Changing side chains on a minibinder against a phage L7/L12 domain protein

The target was a ribosomal protein L7/L12 C-terminal domain-containing protein from unclassified Caudoviricetes: MSVSRKQIKKAIHRLRVDGKTPNEVIEFIMNKLCENVSKNESQKFQEEYQRAIKVDTSKLSGLMNGVTFNTGNGLLIKRTYNVLCHNFKTLTKTEFPLSYEDTNEMIKVLRDRNRLQAVKLVKINSGLGLRESKDIIDEIFPYV

The starting binder was a 63-residue, two-helix design: QRERERERERERLARIADFLQPQADARLERRLNRARAAGASDAEFRRIRRDYLEIVAAIMYLV

Predicted starting complex, target first:
């Protein structure tokens, strides 16, 4: 169905989503889609949504295969970062959610042995949940 | 770095929109089928379609 830009702005205002964050708009859409369905059906739909968009980090064994740190600064070079990204995609079927620069920032924090701050940094920069961020750190940290 | 964060956020929102759009379409079809079976008024069909347009507009707002 085709919707003009003017109709879009009118509809957004009527739904009172104007000025809301993307996550707040998602919540409005999800609530609309769950109207007049049972609590069991709503829960099943929300679980299906989480599975559809969630990165599965439960099986990260092997993430660091072939990943080595530069002996001079203890960070990844770009080629080795690409190996990490490939391993992650193979294991999770999703793209590694950190840039080269953000990954090396996380590694610097781990070299300072500040695991908690590294988890927070991954969560902020990747948009993953806390558990997924912790899973990534727990697999990488033993090699740092 | 801020550009990379915005790019990843746009990609996340696109995946969410791709998931939500078929759900909105299926909801429209179910509501139209129920309204036909119930012999609903033209005003009810217009409300069903307007509600769908609002959901689609919200999805388009994400991206």
């Amino acid at each position: 169905m085709s919707v003009s830009r003017k109709q879009i702005k009118k509809a957004i205002h009527r739904l009172r989503v104007d000025g809301k964050t993307p996550n707040e708009v998602i919540e409005f859409i999800m609530n609309k889609l769950c109207e007049n369905v049972s609590k069991n059906e709503s829960q099943k739909f929300q679980e299906e949504y989480q599975r559809a968009i969630k990165v599965d980090t439960s099986k990260l064994s092997g993430l660091m295969n072939g990943v080595t740190f530069n002996t001079g600064n203890g960070l990844l070079i770009k080629r080795t970062y690409n190996v990490l990204c490939h391993n992650f995609k193979t294991l999770t079927k999703t793209e590694f959610p950190l840039s080269y620069e953000d990954t090396n920032e996380m590694i610097k924090v781990l070299r300072d042995r500040n695991r908690l701050q590294a988890v927070k940094l991954v969560k902020i920069n990747s948009g993953l949940g806390l558990r997924e961020s912790k899973d990534i750190i727990d697999e990488i940290f033993p090699y740092v | 770095q801020r550009e990379r964060e915005r790019e990843r956020e746009r990609e996340r929102l696109a995946r969410i929109a791709d998931f939500l759009q078929p759900q909105a379409d299926a909801r429209l079809e179910r509501r139209l089928n129920r309204a036909r079976a119930a012999g609903a008024s033209d005003a009810e069909f217009r409300r069903i379609r307007r509600d769908y347009l609002e959901i689609v507009a919200a999805i388009m707002y994400l991206v």

The site was largely helical and hydrophobic. The binder's first helix lay against target P22, I26, I29, F45 and Y49, and its second against target V3, I8 and V25, with charged target K32 and E35 nearby. All structures and outcomes were computed rather than measured, with each change judged by a model's assessment of the interface. Each mutant was built on and compared with the template, the best design so far.

Q23M+R50D+E54Q was predicted to weaken binding. M23 kept the glutamine's contact with target F45 and added target L33, while D50 made no steady contact and Q54 only grazed the target. These contacts did not explain the decline.

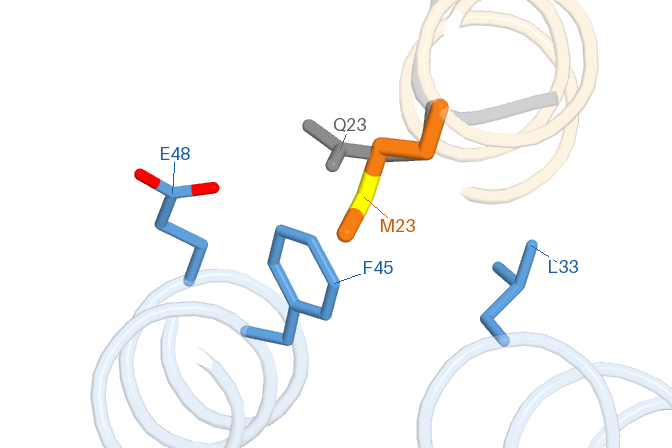
Q23M (old side chain gray, new orange) beside target L33, F45 and E48 (blue). In every panel, a dashed line is a polar contact in that particular model; the discussion ignores those that don't recur across predictions.

Q23L+R27H+A57P was much less likely to bind, by the model, which could not place it reliably. Histidine probably could not reproduce the salt bridge from R27 to target E35, and proline, lacking a backbone NH, may have disrupted the second helix where A57 had met target I8.

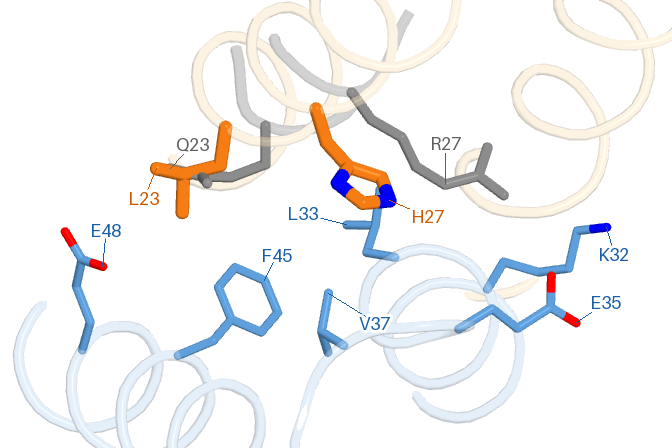
R27H and Q23L, overlaid on the template's pose, near target K32, L33, E35 and F45.

L13I+L20E was expected to be a far weaker binder and had no dependable pose. L13 had rested on target P22, and L20 on target I29. Burying a carboxylate in that nonpolar setting was the likelier problem.

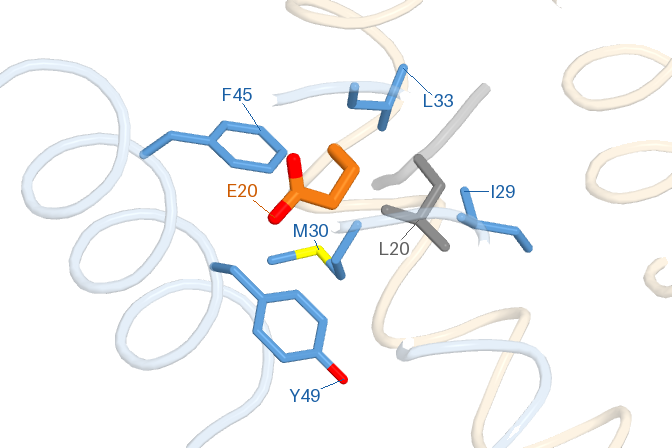
L20E, overlaid on the template's pose, among target I29, M30, L33, F45 and Y49.

R8I+L53M left predicted binding about the same. Position 8 stayed clear of the target, and M53 kept the leucine's contact with target V3 while reaching target Q7. Binder R15 also gained a hydrogen bond to the backbone of target I53, so extra contacts did not guarantee improvement.

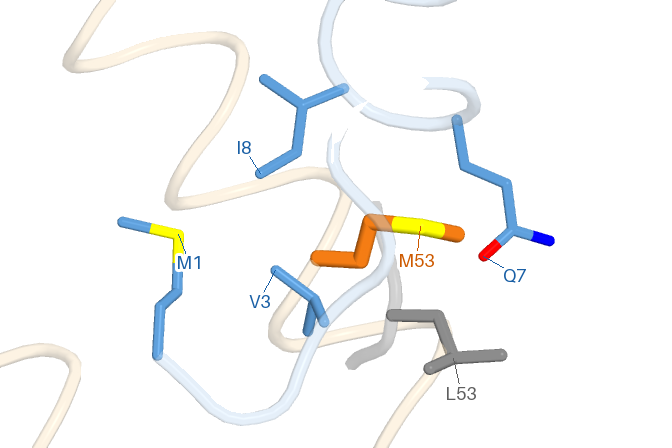
L53M near target M1, V3, Q7 and I8.

I16Y+R50E was predicted to bind much more weakly. I16 had nestled among target I26, Y49 and I53, and tyrosine lost the Y49 contact. With position 50 still off the interface, the ring was probably too bulky for this spot.

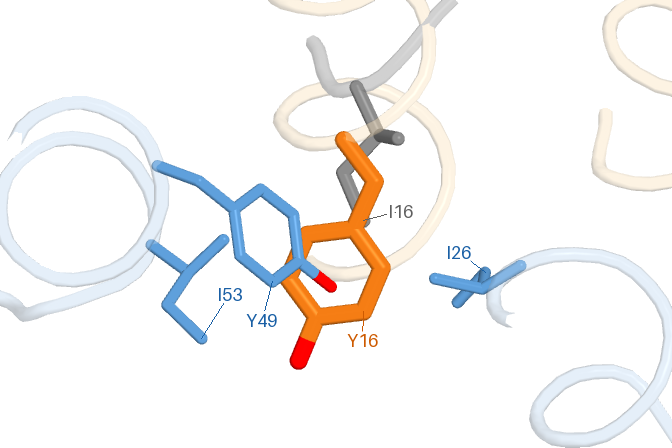
I16Y against target I26, Y49 and I53.

R8N+F19N+E54N was a far poorer predicted binder. F19 had covered target F45, E48, Y49 and A52, whereas the small, polar N19 only brushed Y49 and A52. A new hydrogen bond from N54 to target R14 apparently could not replace that aromatic packing.

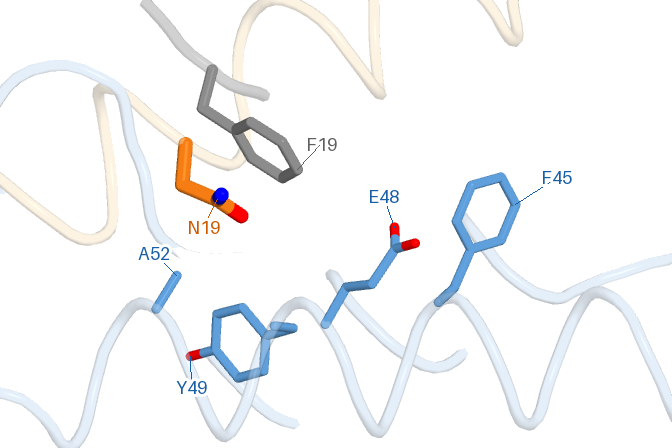
F19N facing target F45, E48, Y49 and A52.

D51E+L62Q was less likely to bind, by the model. The longer E51 lost the salt bridge to target K32 and lay near the like-charged target E35. Q62 still touched target P22 and V25 but lost I26, and its amide probably suited this oily patch poorly.

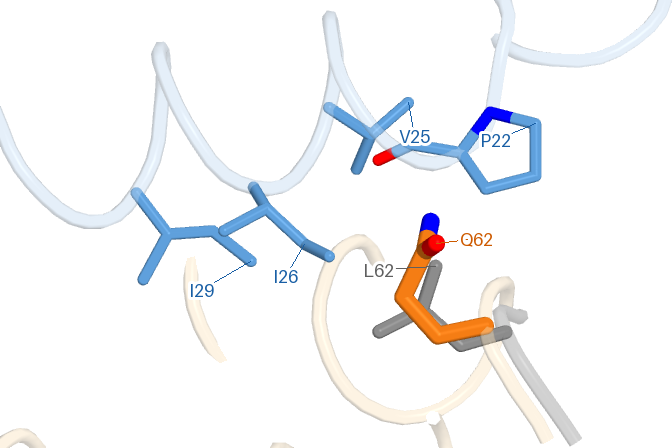
L62Q beside target P22, V25, I26 and I29.

R12K+F19V+I59K was predicted to weaken binding greatly, and its placement was uncertain. Valine removed the ring at position 19, K59 put a charge where isoleucine had met target I29, and K12 altered a hydrogen-bond partner of target N23. Any of these could have contributed.

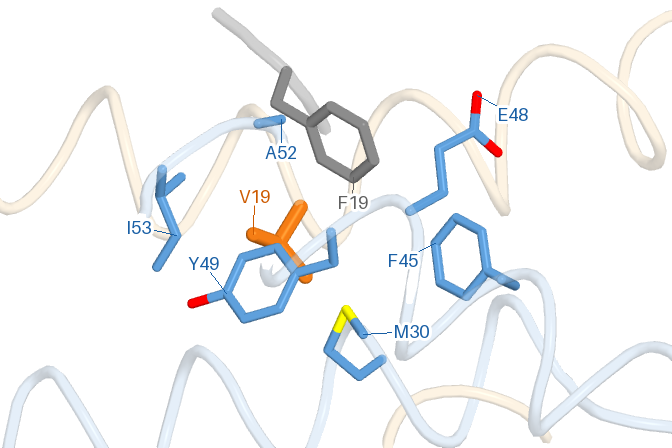
F19V, overlaid on the template's pose, near target F45, E48, Y49 and A52.

R4Q+E9M+F19W was expected to bind about as well as the template. Positions 4 and 9 had little or no target contact, and W19 covered the same target residues as phenylalanine. Together with the asparagine and valine mutants, this suggested that position 19 needed a large aromatic face.

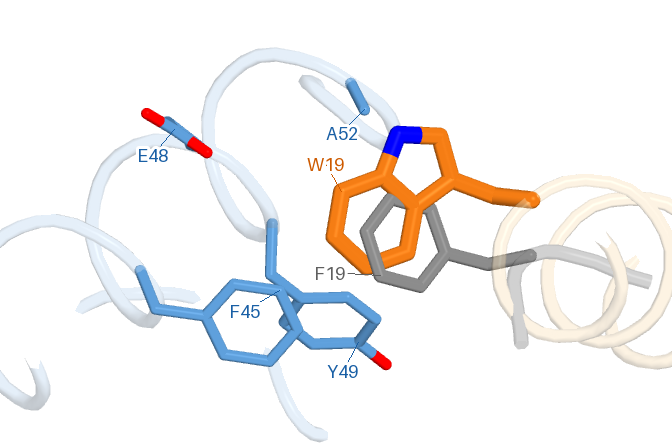
F19W against target F45, E48, Y49 and A52.

A24L+R50H+A57M was a poorer predicted binder. L24 pressed more fully on target L33, M57 added target A11 to the alanine's contact with target I8, and H50 stayed away. Binder E11 also came near the like-charged target E95. That repulsion, or crowding by the larger side chains, may have outweighed the added packing.

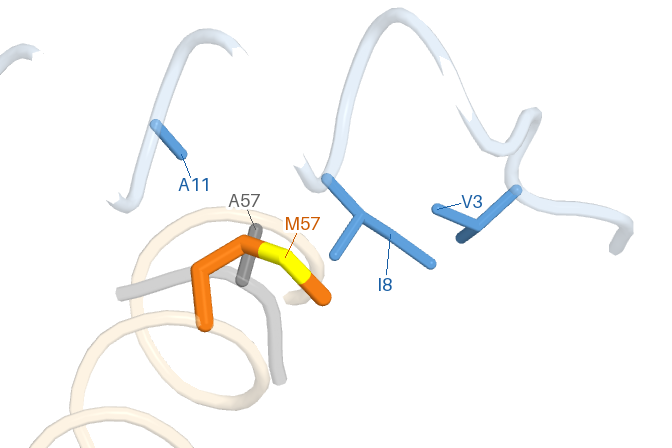
A57M near target V3, I8 and A11.

For Q1S+Q23E+L62R, the model predicted much weaker binding and gave no trustworthy pose. Position 1 had made no steady contact, but E23 would have placed an acid near target E48, and R62 a charge where leucine had covered target P22, V25 and I26.

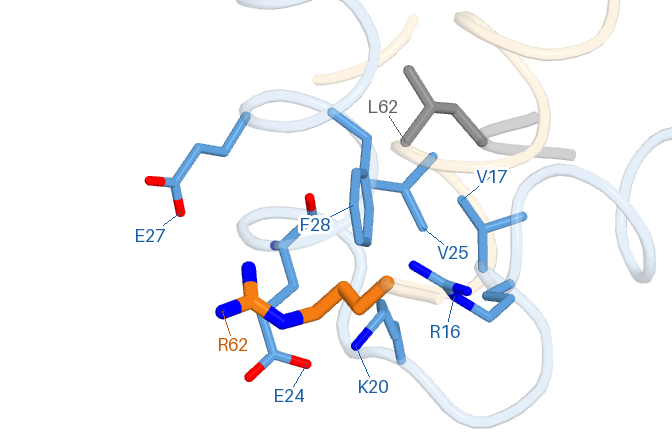
L62R, overlaid on the template's pose, near target R16, K20, E24 and V25.

R27Q+M60E+L62I was predicted to strengthen binding and became the template. Q27 gave up the salt bridge to target E35 but kept the hydrogen bond to the backbone of target K32, without setting a positive charge beside that lysine. E60 traded the methionine's contact with target I8 for packing on target I12 and a salt bridge to target R5. I62 preserved the leucine's hydrophobic contacts. Better charge matching was a plausible cause, though no substitution was tested alone.

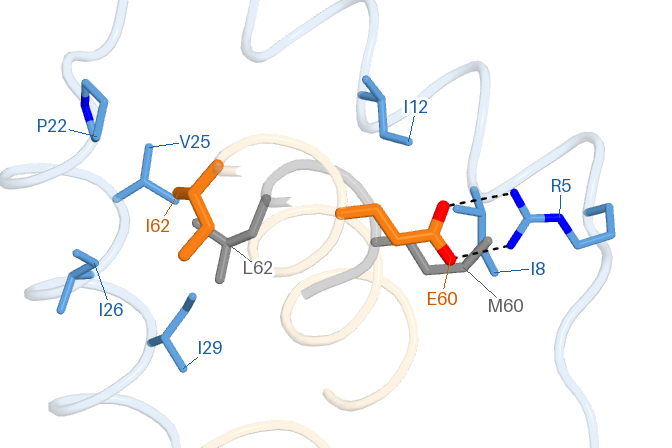
L62I and M60E with target R5, I8, I12, P22, V25 and I26.

L13I+D51E+A58I was expected to be a weaker binder than this new template. I13 still met target P22, but E51 again lost the salt bridge to target K32. I58 reached beyond the alanine's partners, target F28 and I29, to target A11, L15 and V25. The binder shifted and lost its contacts with target V3, suggesting that the added bulk had displaced the helix.

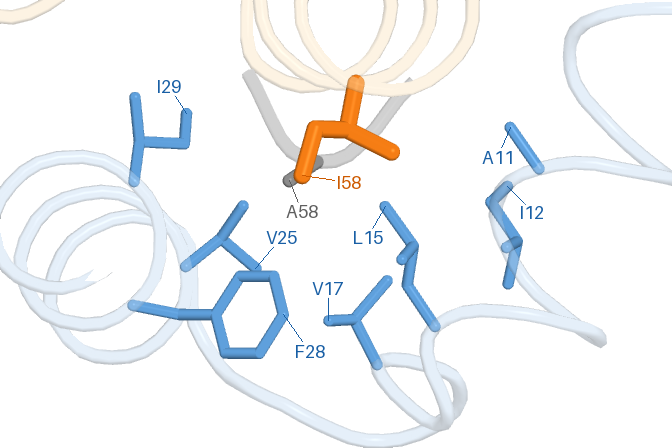
A58I among target A11, L15, V25, F28 and I29.

R15L+Q27R+A57E was predicted to bind far more weakly. R27 recovered its salt bridge to target E35, but L15 lost the arginine's hydrogen bond to the backbone of target I53. E57 put a charge against the nonpolar target A11, and the bridge from binder E60 to target R5 disappeared. The restored arginine could not be singled out as the cause.

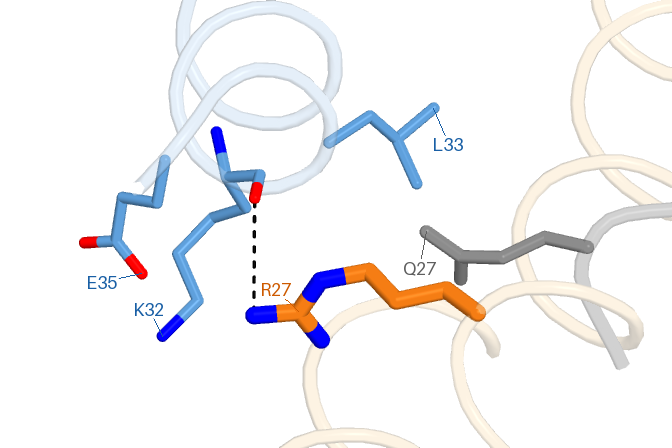
Q27R beside target K32, L33 and E35.

R8L+L13I+A58D was much less likely to bind, by the model. L8 made no steady contact, and I13 stayed on target P22. D58 formed a salt bridge with target R16 but also lay against the hydrophobic target V25 and I29, probably a costly place for a charge. Once more the binder shifted and let go of target V3.

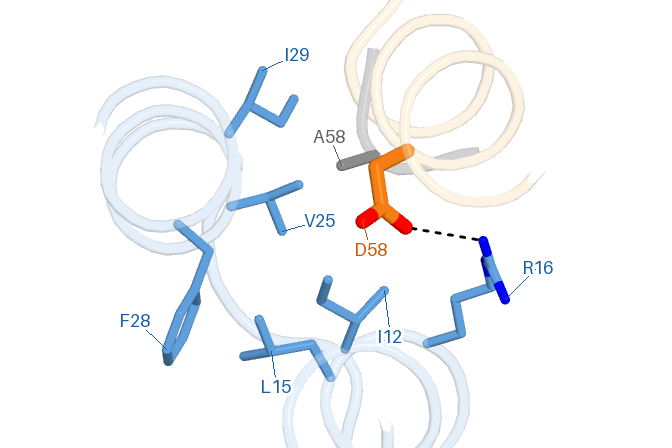
A58D among target L15, R16, V25, F28 and I29.

Q23R+A58G was predicted to bind more tightly and became the template. R23 kept the packing on target F45 and added a salt bridge to target E48, a pairing that methionine, leucine and glutamate could not offer. G58 only skimmed target L15, V25 and I29, while binder L53 gained contact with target I8. Removing the side chain may have let the helix settle, although the two effects were not separated.

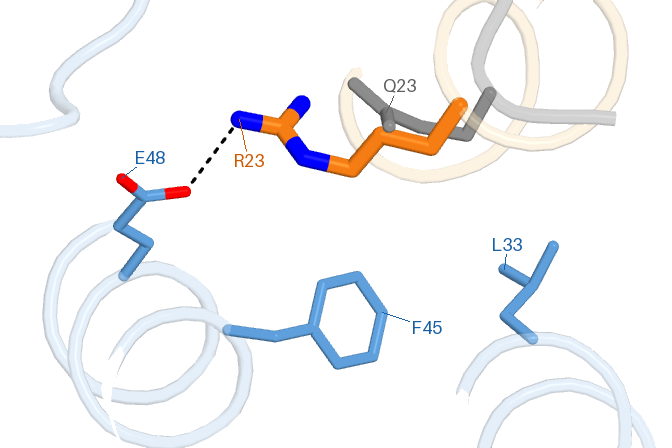
Q23R with target L33, F45 and E48.

This mutant was the best overall, carrying Q23R+R27Q+A58G+M60E+L62I. It had a confidently modelled interface and was a far better predicted binder than the starting design: QRERERERERERLARIADFLQPRADAQLERRLNRARAAGASDAEFRRIRRDYLEIVAGIEYIV

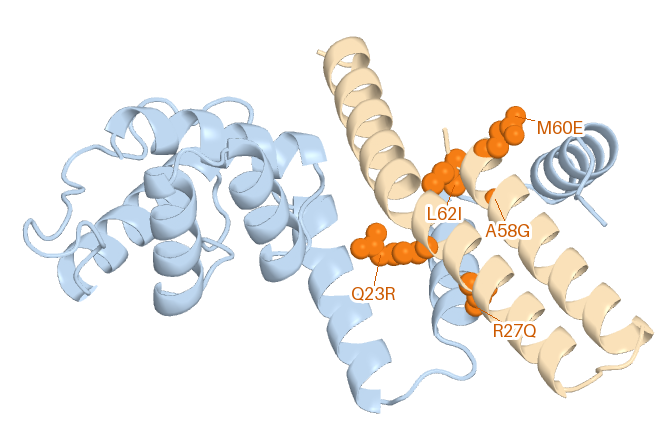
The final complex, with the target pale blue, the binder pale orange and the changed side chains as orange spheres.

Against this target, the predictions favored a hydrophobic core: aliphatic side chains at binder positions 16 and 20 against target I26 and I29, phenylalanine or tryptophan at 19 over target F45 and Y49, and isoleucine or leucine at 62 on target P22, V25 and I26. Binder L13, L53 and Y61 extended this surface. Around it, the favored design paired binder R23 with target E48, D51 with target K32 and E60 with target R5, while neutral Q27 hydrogen-bonded to the target's backbone.

The predictions also favored small residues at binder positions 57 and 58. They disfavored designs with charged or polar groups in the core, a bulky ring at 16, proline within the second helix or a longer acid at 51. Because substitutions always came in groups, these preferences were inferences, best supported where several mutants agreed.